The target is an SH3 domain-containing protein from an unclassified Streptomyces: MLTLTNLSRLAAGSALIAGTLVLGSPAAHAAGCSGGSSGMNCGNYAPTALLNHPCTEPSATCGNRITQVDTLRSTYSWFKCYVRGEKHSGGNNVWYYTNGDDHGAYGYIPASRVFTSVDPAPGLPYC

The starting design is a 63-residue minibinder: QYSPEFLRAAYEKVKKSGNKEIAKELMELIKKNDGGKIPPTPEQMKIVEKLIRRMAEDKDAHF

Computed backbone of the complex, before any changes:
């Protein structure tokens, strides 16, 4: 018959049907991005490069060589924290730190490519 | 899963990057969804995914 392991998994999944309660929570849907001190899930450009420094141009304050360390390929990703770097085309200096989809390497993406409503994202820690 | 807030945030980011064609297409979806008050349908989500991938394809969105 059904094992305790199967019942535990079904009960845990069913009891944690956040989708039902979340679907009834207009504020969660209105926020766009979700998360806080443990990181943020948010939409992003894809594919897009993750850079080794939070800048696109070498400089004394950022780095001598700017290279792509990985790629985001999902249009919805998890972002660990933020830093301030080079001012990018989005008109601010906020860059997000996340791991890529090819190698799991961590790198920087300008906020102009992350679909946050406010930069830096409220509640997301500084790296 | 995209929310109404996601479409507006994506629109603002794409518009600032200078990608006027894709920004216009995103705004058309926003208008069809009661100014962005209604979440996109699964069919509209497929359109949004293609738009997101299209704007990354040409590197016309500057860092």
């Amino acid at each position: 018959m059904l094992t305790l392991t199967n019942l535990s998994r079904l009960a845990a999944g069913s009891a944690l049907i956040a989708g039902t309660l979340v679907l009834g929570s207009p504020a969660a849907h209105a926020a766009g991005c979700s998360g806080g001190s443990s990181g943020m899930n948010c939409g992003n450009y894809a594919p897009t490069a993750l850079l080794n420094h939070p800048c696109t141009e070498p400089s004394a304050t950022c780095g001598n060589r700017i290279t792509q360390v990985d790629t985001l390929r999902s249009t919805y990703s998890w972002f660990k924290c933020y830093v301030r770097g080079e001012k990018h085309s989005g008109g601010n200096n906020v860059w997000y730190y996340t791991n890529g989809d090819d190698h799991g390497a961590y790198g920087y993406i300008p906020a102009s490519r992350v679909f946050t409503s406010v930069d830096p994202a409220p509640g997301l820690p500084y790296c | 899963q995209y929310s109404p807030e996601f479409l507006r945030a994506a629109y603002e980011k794409v518009k600032k990057s200078g990608n006027k064609e894709i920004a216009k297409e995103l705004m058309e979806l926003i208008k069809k969804n009661d100014g962005g008050k209604i979440p996109p349908t699964p069919e509209q989500m497929k359109i949004v995914e293609k738009l997101i991938r299209r704007m990354a394809e040409d590197k016309d969105a500057h860092f």

The site consists mostly of target loops, with a few strand residues. Binder helices 1 and 3 gather around target Tyr45 and Phe115, while the binder's tail reaches target Leu51 and Pro110. All structures and binding effects described here are computed, not measured. Each round is compared with the reference, the best design so far.

## Round 1: R53F

As for R53F, the binder is predicted to end up binding worse. Arg53, on binder helix 3, hydrogen-bonds to the backbone of target Arg73. A phenyl ring cannot donate that bond, a plausible cause, though the mutant cannot be placed reliably.

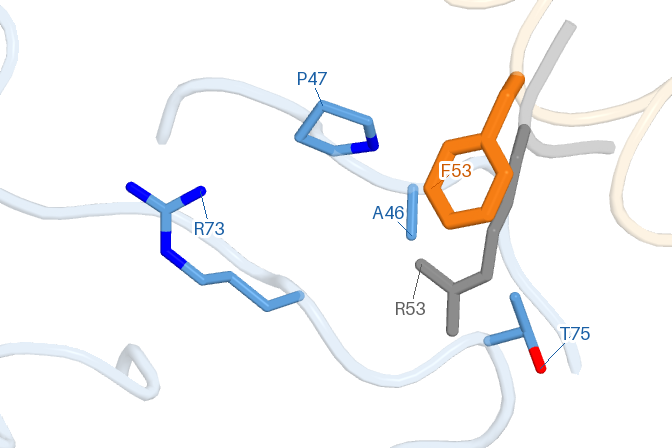
R53F near target Pro47, Arg73 and Thr75, with the old side chain gray, the new one orange and target residues blue. Throughout, dashed lines are the polar contacts of just the one model drawn; some don't hold up in repeat predictions, and the text doesn't count them.

## Round 2: K13W

Mutant K13W shows diminished predicted binding. Lys13, on binder helix 1, hydrogen-bonds to the target backbone at Ala111, Val114 and Thr116 and forms a salt bridge with Asp119. The mutant's pose is uncertain, but a bulky, neutral indole seems unable to replace an ammonium group among these oxygens.

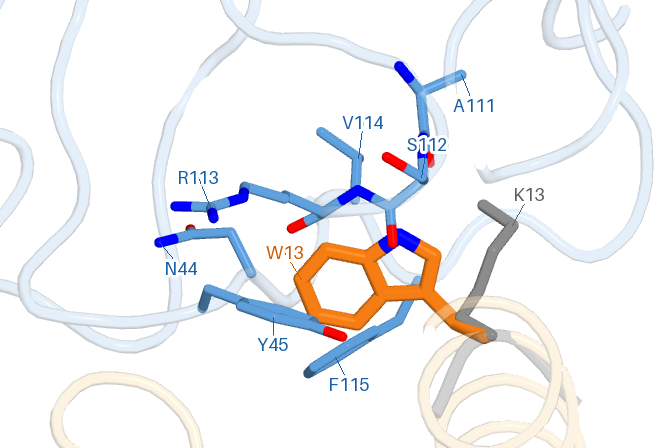
K13W laid onto the reference pose, near target Tyr45, Ala111, Val114 and Phe115.

## Round 3: S17A+F63W

The summary for S17A+F63W is a large predicted improvement. Binder position 17 only grazes target Tyr45, before and after. In the tail, Trp63 keeps phenylalanine's contacts with target Leu51, Thr56, Pro110 and Arg113, adds Ala49 and Trp95, and hydrogen-bonds through its backbone to Ser89. Binder Val14 also settles against target Tyr45.

The larger ring probably fills its site better, although this round cannot separate the two mutations. Both enter the reference.

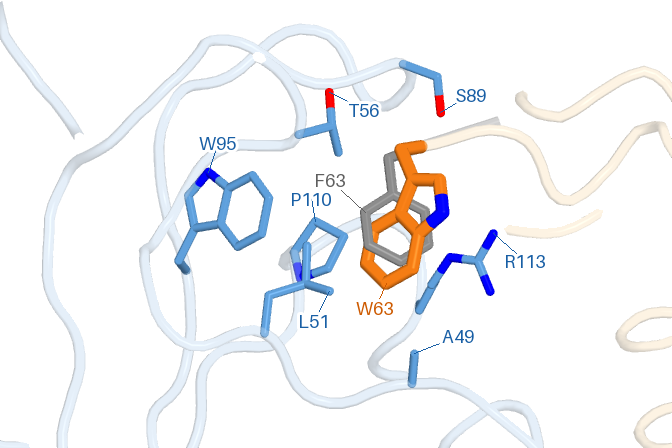
F63W among target Ala49, Leu51, Thr56, Ser89, Trp95, Pro110 and Arg113.

## Round 4: A10I

Predicted binding after A10I is weaker. Either residue at this helix 1 position rests on target Phe115, but with isoleucine, binder Phe6 and Ala9 lose that ring. The branched side chain may crowd its neighbors, outweighing a new hydrogen bond from the backbone of binder Gln1 to target His29. The reference is unchanged.

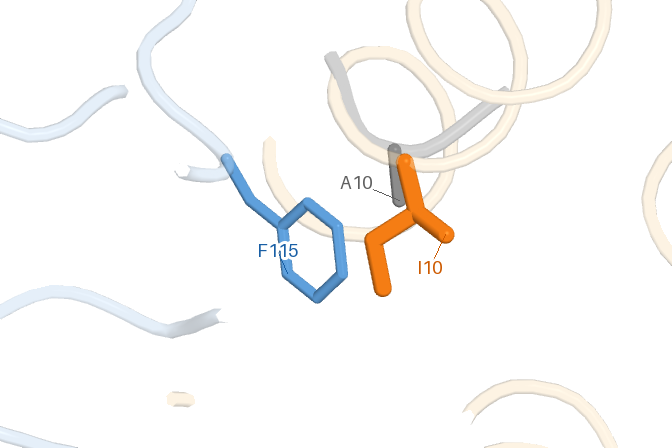
A10I beside target Phe115.

## Round 5: R53K

With R53K, the binder ends up binding far worse in the prediction. Lysine keeps the positive charge and the contact with target Thr75, but loses the hydrogen bond to the target Arg73 backbone. Together with round 1, this suggests that the position needs the reach and bonding geometry of arginine's guanidinium group.

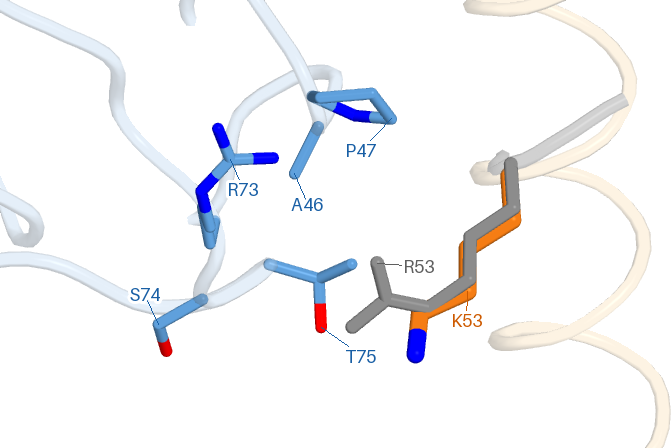
R53K near target Arg73, Ser74 and Thr75.

## Round 6: I38K+W63F

Mutant I38K+W63F has diminished computed binding. Binder loop position 38 makes no lasting target contact with either residue. Returning to Phe63 gives up target Ala49, Trp95 and the hydrogen bonding with Ser89. That is the likelier cause, though an indirect effect of Lys38 remains possible.

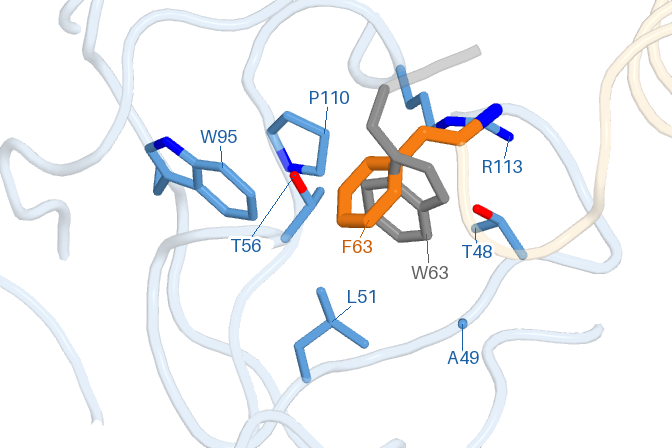
W63F among target Ala49, Leu51, Trp95 and Pro110.

## Round 7: E5N+I52M

In summary, E5N+I52M is a large predicted setback. In the reference, binder Glu5 has no stable partner on the target, whereas Ile52 on helix 3 nestles against target Tyr45, Thr75 and Phe115. Flexible methionine may fit there less snugly, but the mutant has no dependable pose and neither mutation is tested alone.

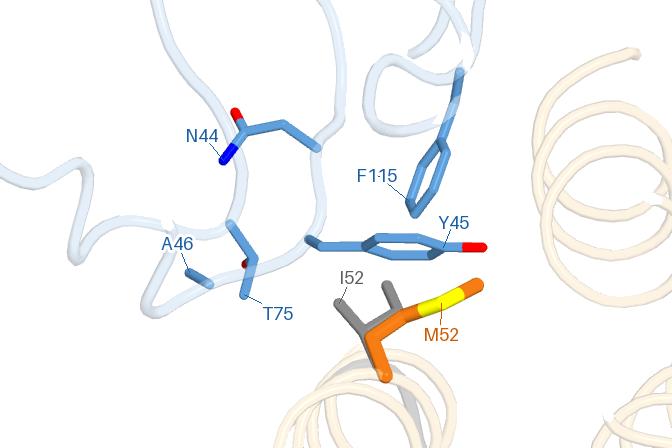
I52M laid onto the reference pose, near target Tyr45, Thr75 and Phe115.

## Round 8: A56G

Binding after A56G is predicted to be stronger. Ala56, on binder helix 3, lies against target Ala46 and Pro47; glycine trades that packing for a backbone hydrogen bond to target Arg113. Binder Lys13 gains a backbone hydrogen bond to target Tyr45 while leaving Ser112, and binder Trp63 reaches target Thr48.

Glycine usually costs helix stability, but removing the methyl group may let the surfaces settle closer. A56G joins the reference.

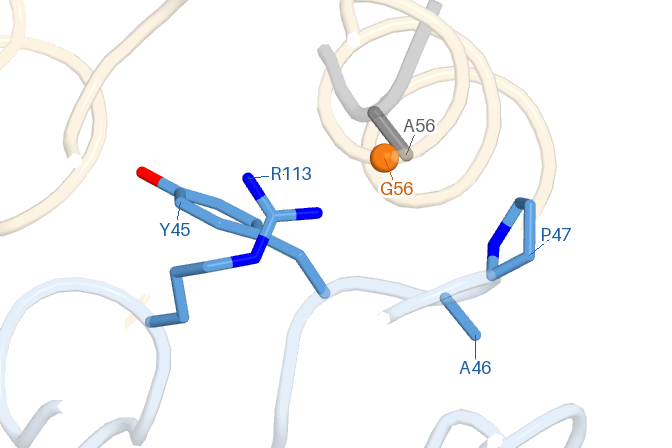
A56G near target Tyr45, Ala46, Pro47 and Arg113.

## Round 9: E49R+M55V

As for E49R+M55V, the binder is expected to bind far worse. On helix 3, position 49 still only brushes target Thr75, and position 55 still meets target Tyr45. The contacts do not explain the drop, which could come from the charge reversal, valine's poorer fit in a helix, or both.

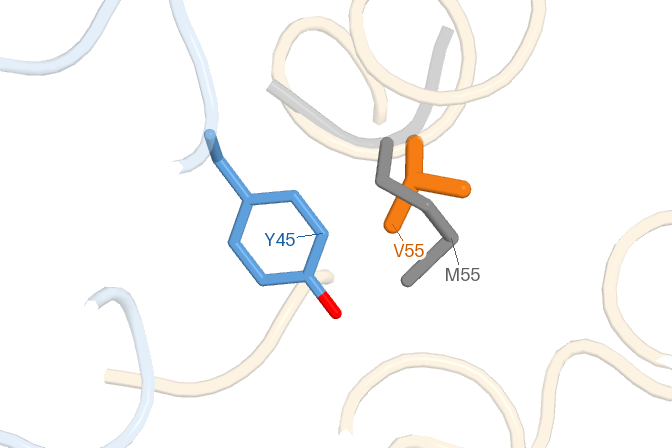
M55V beside target Tyr45.

## Round 10: W63Q

For mutant W63Q, modelled target binding is diminished. Gln63 retains a backbone hydrogen bond to target Ser89 but loses tryptophan's packing, including that on target Leu51 and Pro110. A slim polar side chain appears to be a poor substitute for a broad ring.

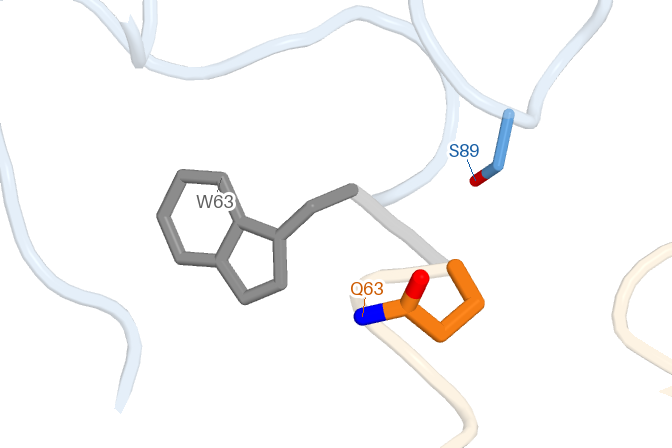
W63Q near target Ser89, with the reference binder laid onto the new pose.

## Round 11: W63V

The summary for W63V is a predicted setback. Valine holds no persistent target contact, so both the packing and the bonding to target Ser89 disappear. Hydrophobicity alone seems insufficient: the phenylalanine, glutamine and valine variants all point to the value of tryptophan's size.

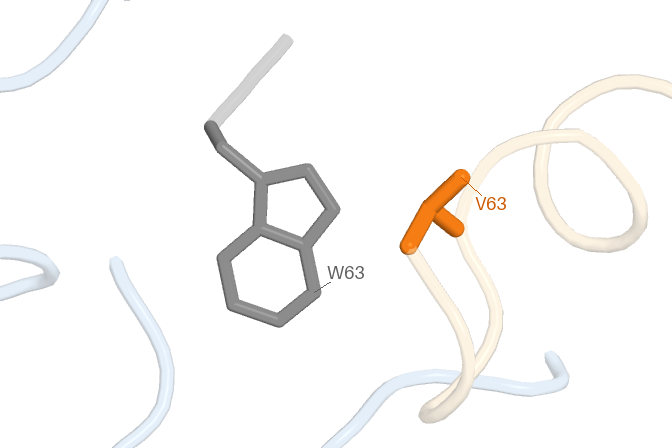
W63V, with the reference binder laid onto the new pose and no target residue close enough to draw.

## Round 12: A10I

Predicted binding after A10I is much stronger. Ile10 again rests on target Phe115, and binder Phe6 again leaves that ring, also losing target Gly43 and Tyr76. This time Phe6 finds target His29 and Ala30, and binder Tyr2 joins it on Ala30. A10I enters the reference.

The only sequence difference from round 4 is Gly56, which may let the binder sit so that helix 1 finds new partners. A rejected mutation can be worth retesting once its background changes.

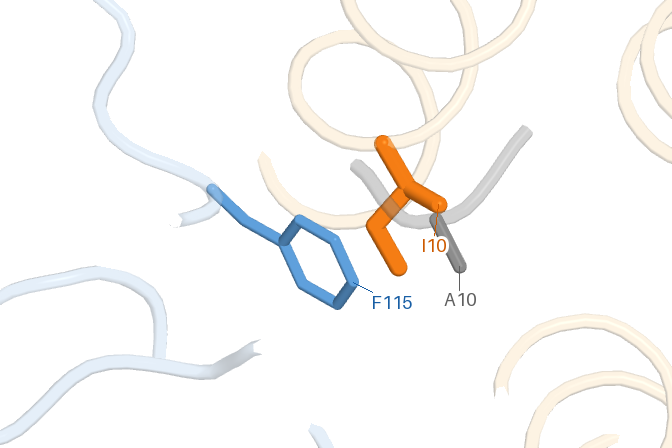
A10I beside target Phe115.

## Round 13: I10L+R53D

With I10L+R53D, the binder ends up with far worse predicted binding and no trustworthy pose. Aspartate cannot donate Arg53's hydrogen bond to the target Arg73 backbone, consistent with the earlier losses there. Leucine also changes the shape presented to target Phe115, so either mutation may contribute.

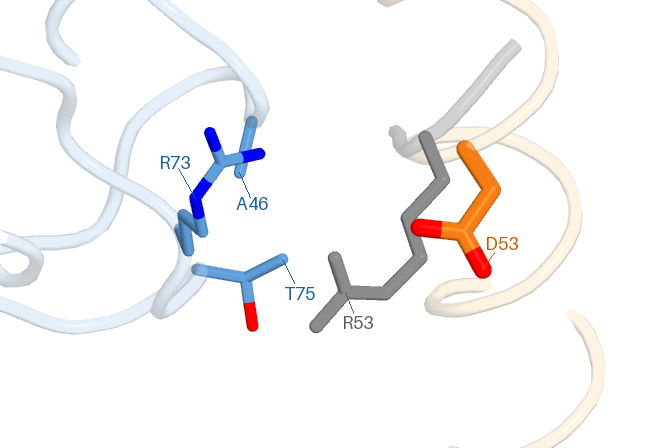
R53D laid onto the reference pose, near target Ala46, Arg73 and Thr75.

## Round 14: E5D

Mutant E5D leaves predicted binding roughly preserved. Both acidic residues merely skim target Ser117, so shortening this helix 1 side chain probably matters little. A new backbone hydrogen bond from binder His62 to target Ser89 brings no clear benefit, and the reference keeps Glu5.

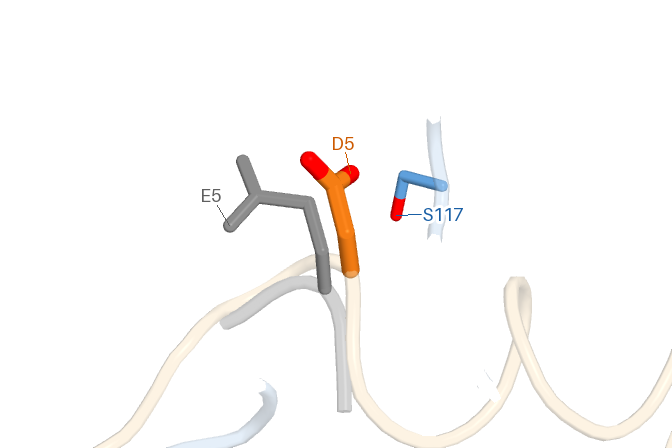
E5D beside target Ser117.

## Round 15: M55P

In summary, M55P is a large computed setback. Position 55 loses target Tyr45 and the binder shifts, taking its Tyr2 and Phe6 off the target's His29 and Ala30 patch. New hydrogen bonds, including binder Asn19 to target Tyr45 and binder Glu49 to target Thr75, do not compensate. Proline lacks a backbone amide hydrogen and may also distort helix 3.

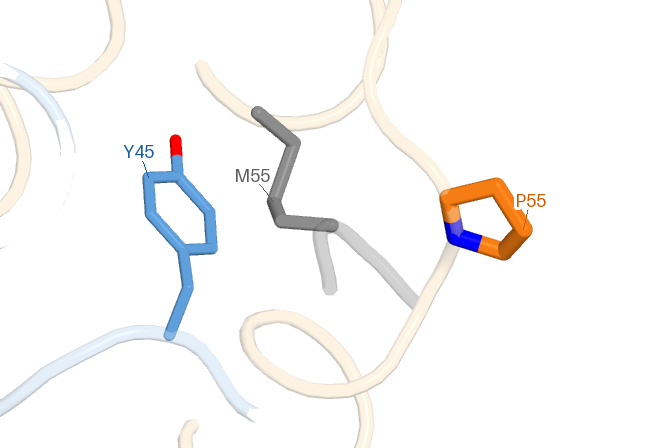
M55P beside target Tyr45.

## Round 16: F6L

Binding after F6L is expected to be much weaker. Binder Phe6 lies against target His29 and Ala30, whereas leucine hardly reaches Ala31 and Gly32. Binder Val14 also loses its backbone hydrogen bond to target Tyr45, suggesting that the flat ring helps seat helix 1.

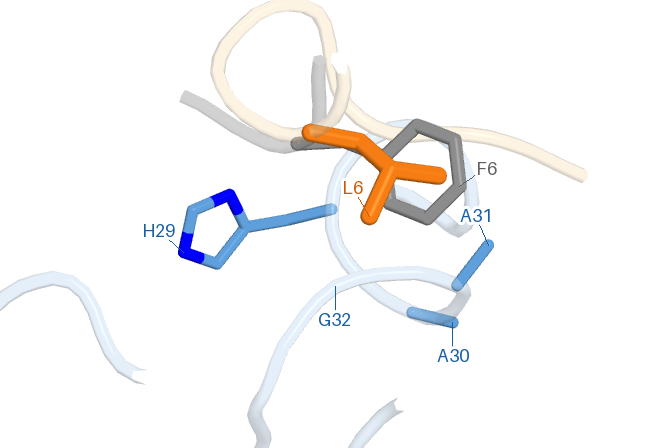
F6L near target His29, Ala30, Ala31 and Gly32.

## Round 17: G56N

As for G56N, the binder is predicted to bind far worse, and its placement becomes uncertain. In the reference, Gly56 now makes only glancing contact with target Tyr45, Ala46, Pro47 and Arg113. Since alanine also trails glycine, there is probably little room for a side chain.

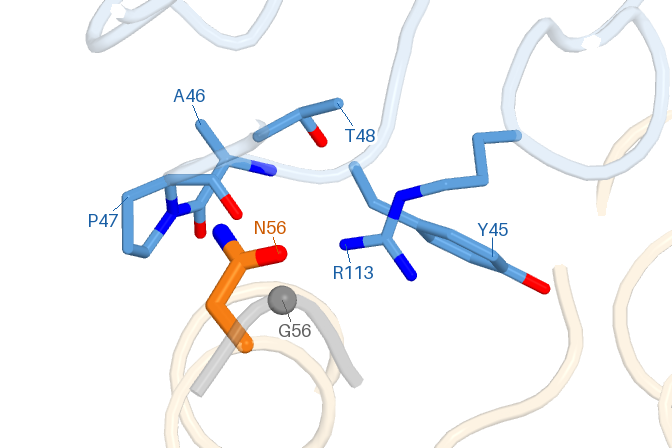
G56N laid onto the reference pose, near target Tyr45, Ala46, Pro47 and Arg113.

## Round 18: M55Y

Mutant M55Y shows greatly diminished predicted binding. Tyrosine still contacts target Tyr45, but binder Tyr2 and Phe6 leave the target's His29 and Ala30 patch, with Phe6 moving to target Gly32, Gly43 and Phe115. Like the valine and proline variants, this hints that slender, helix-friendly methionine meets Tyr45 without disturbing the fit.

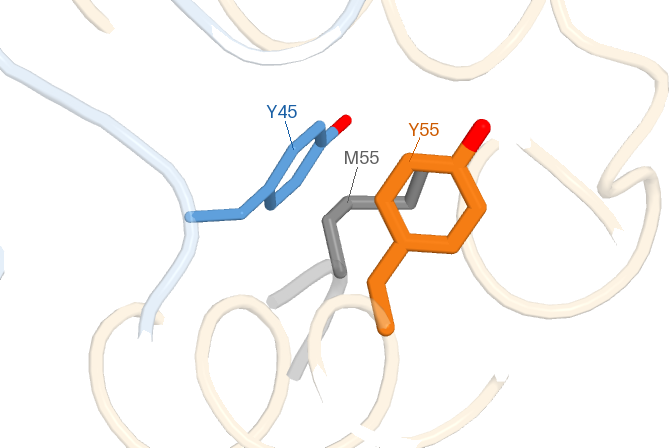
M55Y beside target Tyr45.

## What this target wants

The best design carries A10I+S17A+A56G+F63W and is predicted to bind far better than the start, with a confidently modelled interface: QYSPEFLRAIYEKVKKAGNKEIAKELMELIKKNDGGKIPPTPEQMKIVEKLIRRMGEDKDAHW

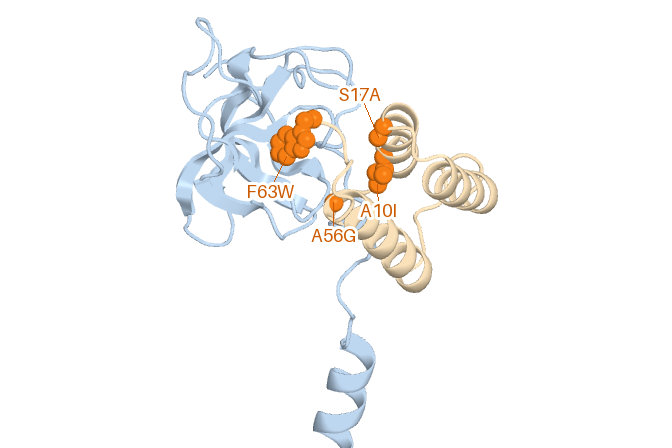
The final complex, with the target pale blue, the binder pale orange and side chains that differ from the start as orange spheres.

The predictions favor closely fitted hydrophobic residues around target Tyr45 and Phe115: binder Ile10, Val14, Ile52 and Met55. Ile10 helps only in the background containing Gly56, a position that seems best without a side chain. Aromatic rings flank this center, with binder Phe6 on target His29 and Ala30, and binder Trp63 across target Ala49, Leu51, Thr56 and Pro110. Ala17 is carried along, its own contribution untested.

They also favor long, positively charged hydrogen-bond donors facing the target's loop backbone: binder Lys13 for target Ala111 and Val114, with a salt bridge to Asp119, and binder Arg53 for target Arg73, where even lysine falls short. On the binder, they argue against replacing either donor, shrinking the rings at 6 and 63, adding bulk at 56, or putting proline or tyrosine at 55.